Engineer: Which surface does this 82-residue minibinder cover? The target is 2-amino-4-hydroxy-6-hydroxymethyldihydropteridine pyrophosphokinase from Bacteroidota: MKETDVCILLGSNMGDREGVLQSAIAEIVKHCGTVSIQSSIYETEPWGFQGENDFLNQVIIIKTSLTPTELLHKLLEIEISLGRKRKNSSAYISRNIDLDILYYASMVVQTDVLSIPHPRLHLRRFTLVPLCELLPDFIHPVLQKSHSELLQTLDDSSPVKLFAKSFSI
The binder starts as: MSYNFAERLEQLPPEDKEVFRKLLKKAEKVDDDDESIDKFFEENYDDLEALRKKVAGDESEDPFEFFYLLFLEMKKIQRWRR

Predicted complex (target, then binder):
């Protein structure tokens, strides 16, 4: 069985934020692959909209046998299952979790429905901080810079605070 | 048994991809609250259902689960472009 290393960003800003991150990881293990490592959980203020809780963000690295499009579909299904509860009504519940593919090995994919590496990961401190925790020296396959270099030169001063420390660190 | 909606979207003929691109553009103006999303589904039901039949066919039992899946993907695409 061939498995590929994939880097996933998790984000939550509603309800039991830490609990939904844990539930998302459990669903990823159940449906997508095995988790190799998890970053610490970081807290940031929501960019552009001040009426919500601060975001919690976490990066994980998994090994998967799913193709990039299969993985995208499974992650969206997990978002639906965790963010929306079916009721005996037509009302939909707001999302509680975002699951984004940051890298799929060192592939570069640009289609109408999928962009890998995530096209904005290098522009956001809330993404680069946990990436630097796990993979400080990994080279972005398009930008040809390490995560440490990308973070050092980033023009984003948004505070990123440690929320919960990873046990593997 | 399980379908790959993203792969099937990529493989649609050009006229059906234009339906997707039209919906993607309309979704730009939709706020992330339940009322706005429900209104978007109601206003665009025929186009969304036409896409569902071509992408998922009988493999999607609840049309609104497919609509929401597609909506989440459209919002992810928009965040990539900003």

Analyst: It covers the target's helix from Thr69 to Ile80, the strand at Asp100 and the loop around Val113, mainly using its own helices 1 and 4. All structures and effects here are predictions, with no measurements behind them.

Engineer: What does Ala6Pro + Arg21Tyr + Trp80Tyr do? Binder Ala6 touches target Thr69, Arg21 pairs with target Asp112, and Trp80 covers the target loop from Val113 to Pro119.

Analyst: Predicted affinity decreases sharply. Pro6 shifts to the target's Leu72 and His73, Tyr21 hydrogen-bonds to Asp112, and Tyr80 reaches toward Asp100. Binder Tyr3 and Asn4 lose hydrogen bonds, so proline may disturb the start of helix 1.

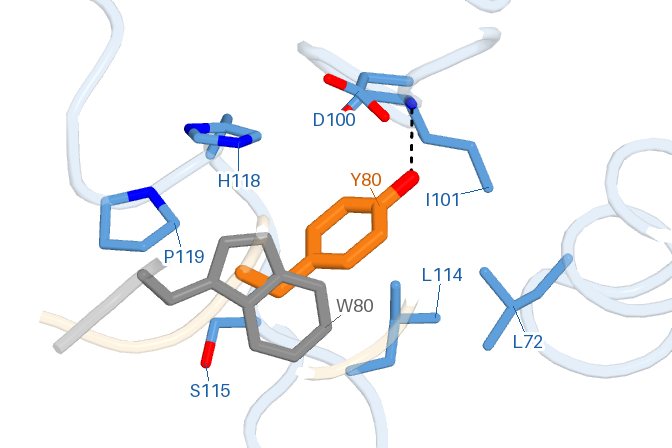
Trp80Tyr near target Asp100 and His118, with the old side chain gray, the new orange and target residues blue. The close-ups each come from a single predicted structure, whose polar contacts are dashed; the text follows the consensus of the predictions, so the two can differ.

Engineer: And Ala6Pro + Arg21Tyr + Leu72Lys? Binder Leu72, in helix 4, rests on target Ile80 and Arg95.

Analyst: This is strongly disfavored by the calculation, with no reliable placement. Both variants so far share Pro6 and Tyr21, so neither substitution can be singled out.

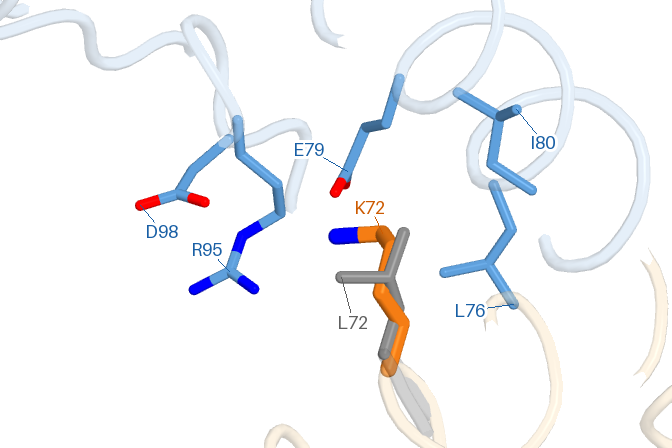
Leu72Lys, overlaid on the starting pose, near target Glu79 and Ile80.

Engineer: What about Phe5Asn + Glu10Val + Asp34Glu? Phe5 lies against the target's His73 and Leu76, Glu10 bonds to its Thr111, and Asp34 touches its Tyr92.

Analyst: It is far less likely to bind, by the model, and the pose is uncertain. Losing nonpolar packing and a hydrogen bond may loosen helix 1.

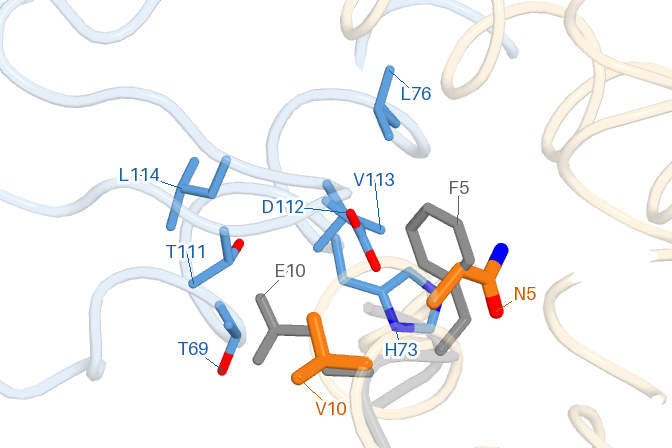
Glu10Val + Phe5Asn, overlaid on the starting pose, near target His73 and Thr111.

Engineer: How does Tyr3Ile + Asn4Ser + Glu7Arg fare? Tyr3 contacts target His73, Asn4 hydrogen-bonds to target Thr69, and Glu7 grazes it.

Analyst: It is computed to be very unfavorable. Without a dependable pose, weakened N-terminal contacts are only a guess.

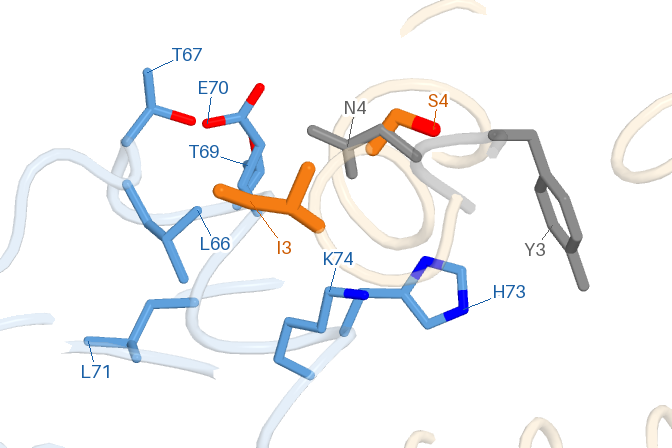
Tyr3Ile + Asn4Ser, overlaid on the starting pose, near target Thr69 and His73.

Engineer: And Asn4Val + Leu9Asp + Glu10Lys? Leu9 and Glu10 both lean on target Val113.

Analyst: Predicted affinity decreases steeply, and the placement is unresolved. Aspartate probably makes a poor partner for nonpolar valine.

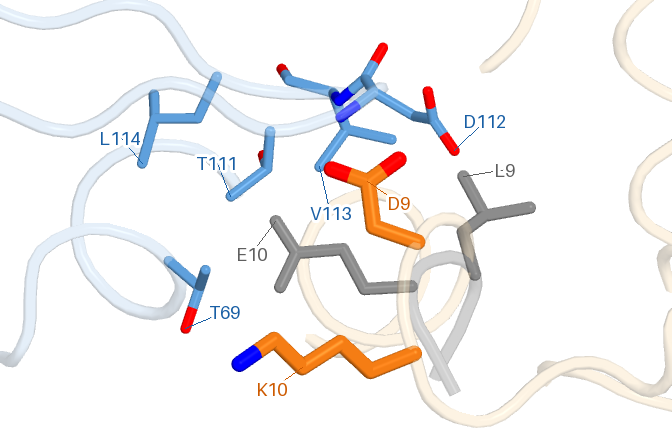
Glu10Lys + Leu9Asp, overlaid on the starting pose, near target Thr111 and Val113.

Engineer: What of Asp34Tyr + Tyr68Val? Asp34 meets the target's Tyr92, and Tyr68 its Ile80 and Arg84.

Analyst: The calculation strongly disfavors it. Tyr34 finds no lasting partner, Val68 trades Arg84 for Ile93, and the binder's backbone bonds to target His73 vanish, suggesting a shifted fit.

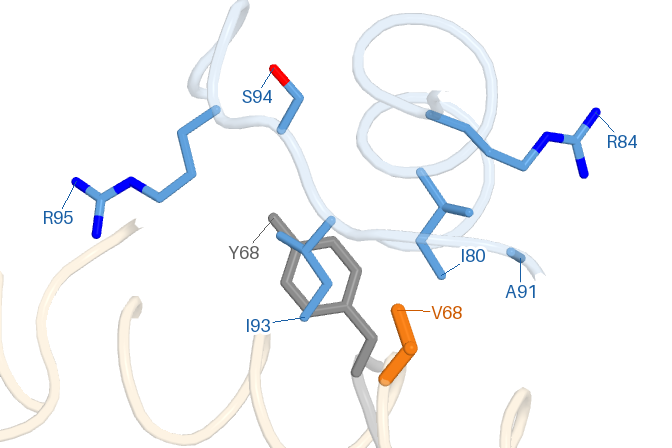
Tyr68Val near target Ile80, Arg84 and Ile93.

Engineer: What happens with Arg21Tyr + Leu72Lys + Glu73Leu? Binder Glu73, in helix 4, only brushes target Leu72, Leu76 and Val113.

Analyst: Predicted affinity increases, and this becomes the template for further substitutions. Leu73 settles against the target's Leu76 and Val113, Lys72 pairs with its Glu79, and Tyr21 bonds to its Asp112. Leucine plausibly suits that oily patch better than a carboxylate, though credit is shared. The earlier setback with Tyr21 and Lys72 now points toward Pro6.

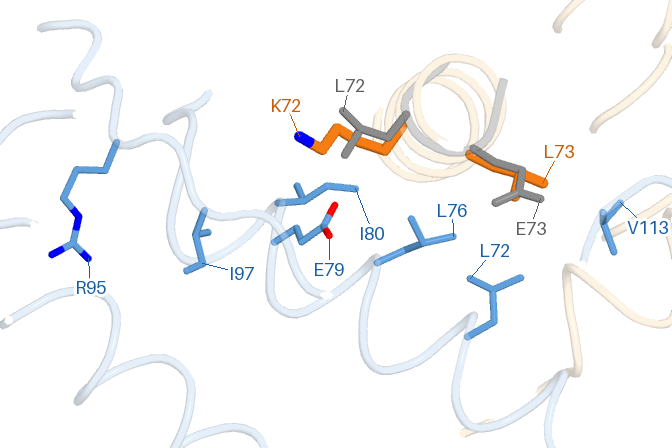
Leu72Lys + Glu73Leu near target Leu76, Glu79 and Val113.

Engineer: And Phe5Leu + Trp80Tyr? Phe5 now touches only target His73, while Trp80 still spans the Val113 loop.

Analyst: This is favored by the calculation and becomes the template. Leu5 keeps the backbone bond to His73, and Tyr80 retains the target's Leu114, Ser115, His118 and Pro119. Binder Glu7 gains a bond to target Thr69, though Lys72 loses its salt bridge. Smaller side chains may let the helices seat better.

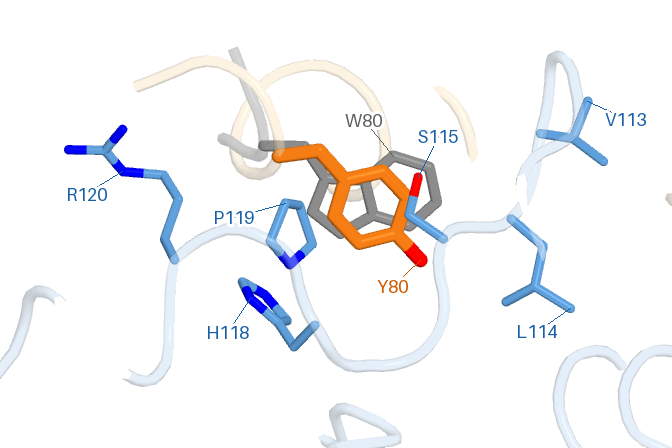
Trp80Tyr near target Leu114, His118 and Pro119.

Engineer: What about the reversions Lys72Leu + Leu73Glu + Tyr80Trp? These binder residues contact target Ile80, the Leu76 patch and the His118 loop, respectively.

Analyst: Binding is much less likely, by the model. Leu72 and Trp80 keep their packing, but Glu73 hardly reaches the target. Lost nonpolar contact there is a likely contributor.

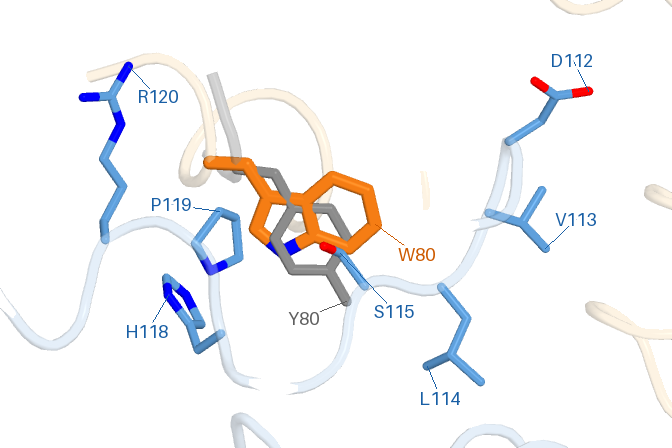
Tyr80Trp near target Val113, His118 and Pro119.

Engineer: And Tyr3Asp + Arg79Tyr + Arg81Glu? Tyr3 rests on target His73, and both arginines skim target Arg120.

Analyst: That is computed to be unfavorable. Tyr79 bonds to target Arg124, but Asp3 largely leaves His73 and Glu81 adds little. Losses around the binder's N-terminus may outweigh the gain.

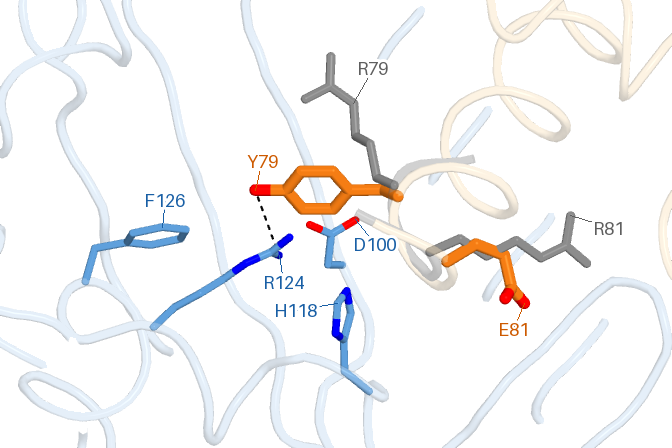
Arg79Tyr + Arg81Glu near target His118 and Arg124.

Engineer: What does Asn4Tyr + Tyr21Trp + Tyr80Arg do? The old residues meet the target's Thr69, Asp112 and His118 loop, respectively.

Analyst: Predicted affinity is essentially unchanged, so the template stays. Arg80 forms a salt bridge with target Asp100, while positions 4 and 21 still pack but lose hydrogen bonds. These effects may cancel.

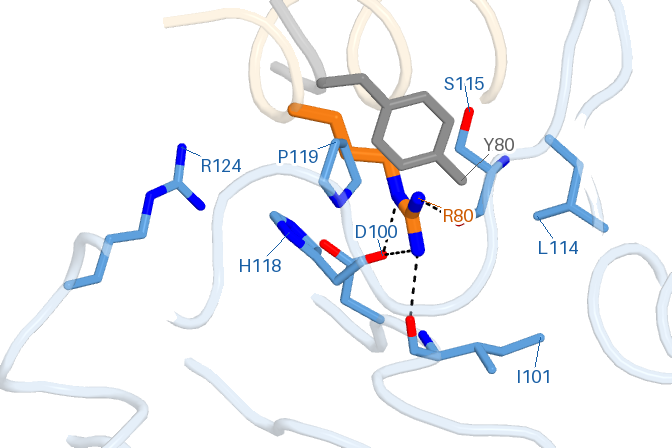
Tyr80Arg near target Asp100 and His118.

Engineer: And Leu5Ile + Phe20Trp? Leu5 bonds through its backbone to target His73, and Phe20, in helix 2, touches target Val113.

Analyst: The calculation has no real preference, leaving the template in place. Ile5 keeps the bond and adds packing, perhaps offsetting Trp20's fainter contact.

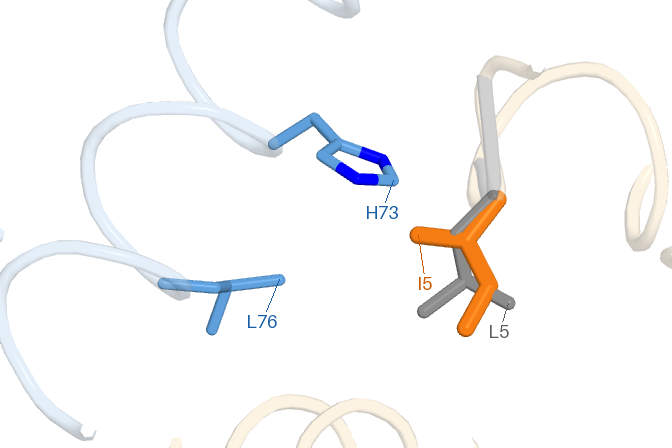
Leu5Ile near target His73 and Leu76.

Engineer: How about Glu7Phe + Phe20Arg + Lys76Glu? Glu7 bonds to target Thr69, Phe20 meets Val113, and Lys76 bridges target Glu79 and Asp100.

Analyst: Predicted affinity decreases. Phe7 loses the bond, and although Arg20 pairs with target Asp112, Glu76 faces two acids and is probably repelled.

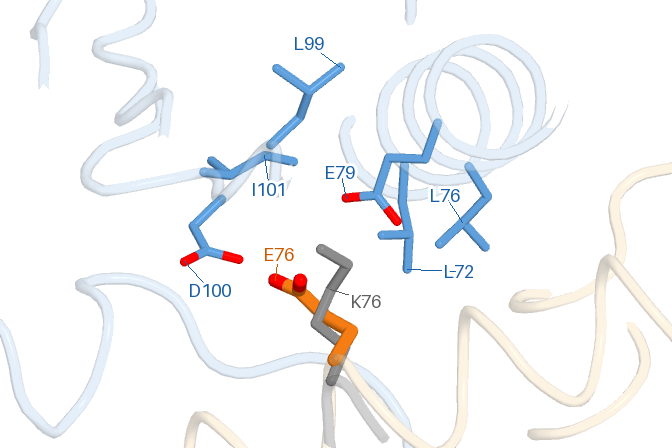
Lys76Glu near target Glu79 and Asp100.

Engineer: And Asn4Asp + Tyr80Gln, changing the partners of the target's Thr69 and His118 loop?

Analyst: It is about as likely to bind, by the model, and the template stands. Asp4 keeps the Thr69 bond, and Gln80 still touches His118 and Pro119, which may be enough.

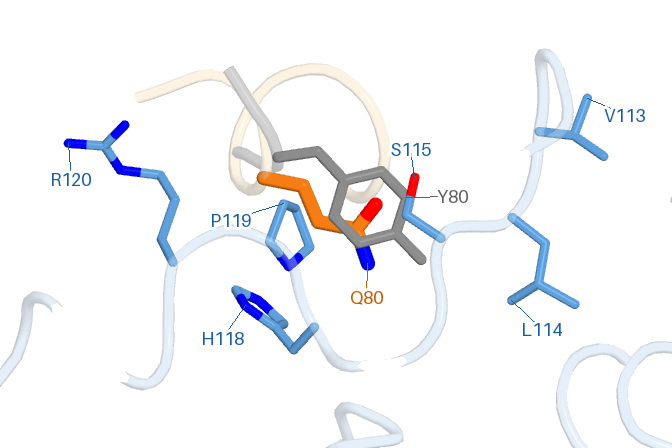
Tyr80Gln near target His118 and Pro119.

Engineer: What of Asp34Glu + Leu73Ile? Asp34 now pairs with the target's Lys85, and Leu73 sits on its Leu76 and Val113.

Analyst: It is computed to be highly unfavorable. Ile73 keeps both contacts, but Glu34 loses the salt bridge and binder Asn4 leaves target Thr69. Aspartate's length may matter, or isoleucine may suit the helix less well.

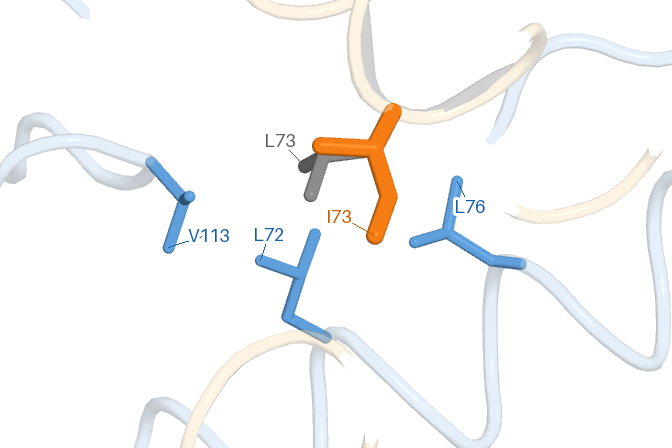
Leu73Ile near target Leu76 and Val113.

Engineer: And Glu65Lys + Leu69Lys in helix 4? Glu65 has no regular partner, while Leu69 lies across target Leu76, Glu77 and Ile80.

Analyst: Predicted affinity decreases greatly. Lys65 stays unengaged and Lys69 keeps only Ile80, probably because a charge fits this largely nonpolar surface poorly.

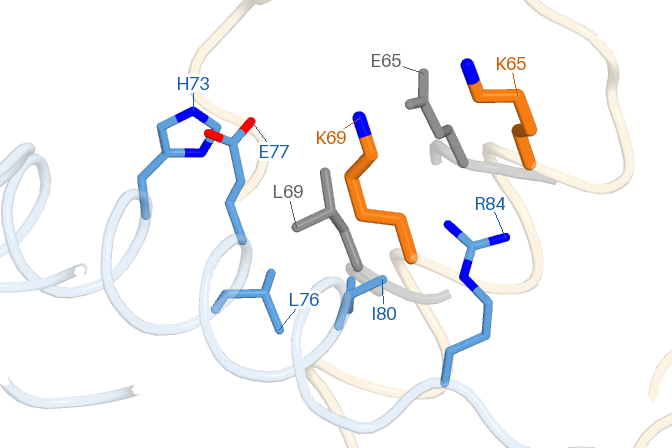
Leu69Lys + Glu65Lys near target Leu76, Glu77 and Ile80.

Engineer: What about Asp16Glu + Tyr21Arg? Asp16 makes no lasting contact, and Tyr21 bonds to and packs against target Asp112.

Analyst: The calculation disfavors it. Glu16 remains free. Arg21 forms a salt bridge with Asp112, but binder Lys17 loses its own, so the two may compete.

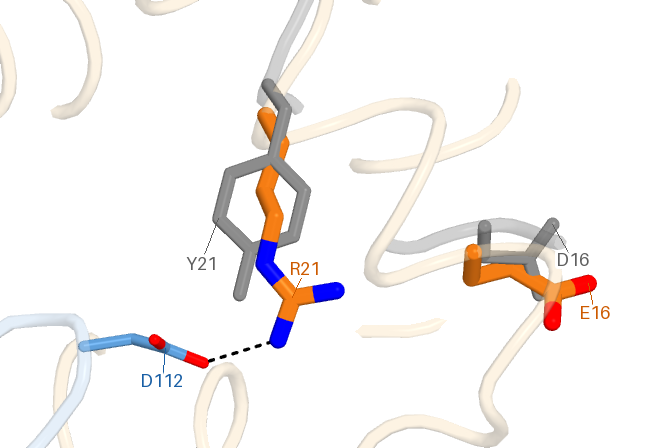
Tyr21Arg + Asp16Glu near target Asp112.

Engineer: Which design comes out best?

Analyst: The template carrying Phe5Leu + Arg21Tyr + Leu72Lys + Glu73Leu + Trp80Tyr has much higher predicted affinity than the start, and a confidently modelled interface: MSYNLAERLEQLPPEDKEVFYKLLKKAEKVDDDDESIDKFFEENYDDLEALRKKVAGDESEDPFEFFYLLFKLMKKIQRYRR

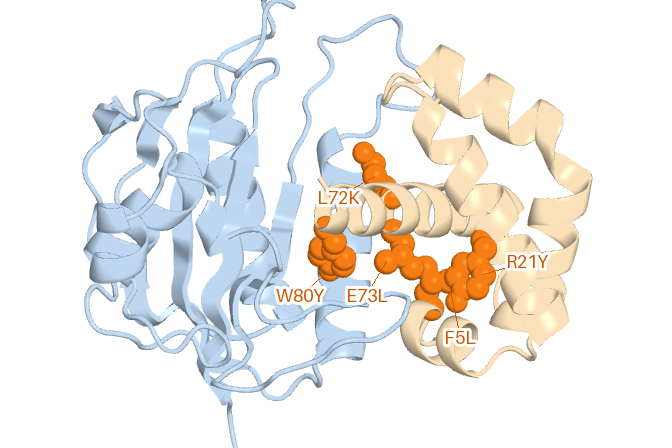
The final complex, with the target pale blue, the binder pale orange and changed side chains as orange spheres.

Engineer: So what does this target want?

Analyst: Substitutions came in groups, so individual preferences are inferred. The predictions favor binder leucines at 69 and 73 against the target's Leu76 patch, Leu9 beside its Val113, and Lys76 between its Glu79 and Asp100. They also favor Tyr21 at target Asp112, Asp34 near target Lys85, and an N-terminal segment that holds the target's Thr69, His73 and Thr111. Binder position 5 accepts leucine or isoleucine, and position 80 takes tyrosine, arginine or glutamine in the combinations tried. The predictions argue against proline at 6, charges at 9, 69 or 73, and an acid at 76.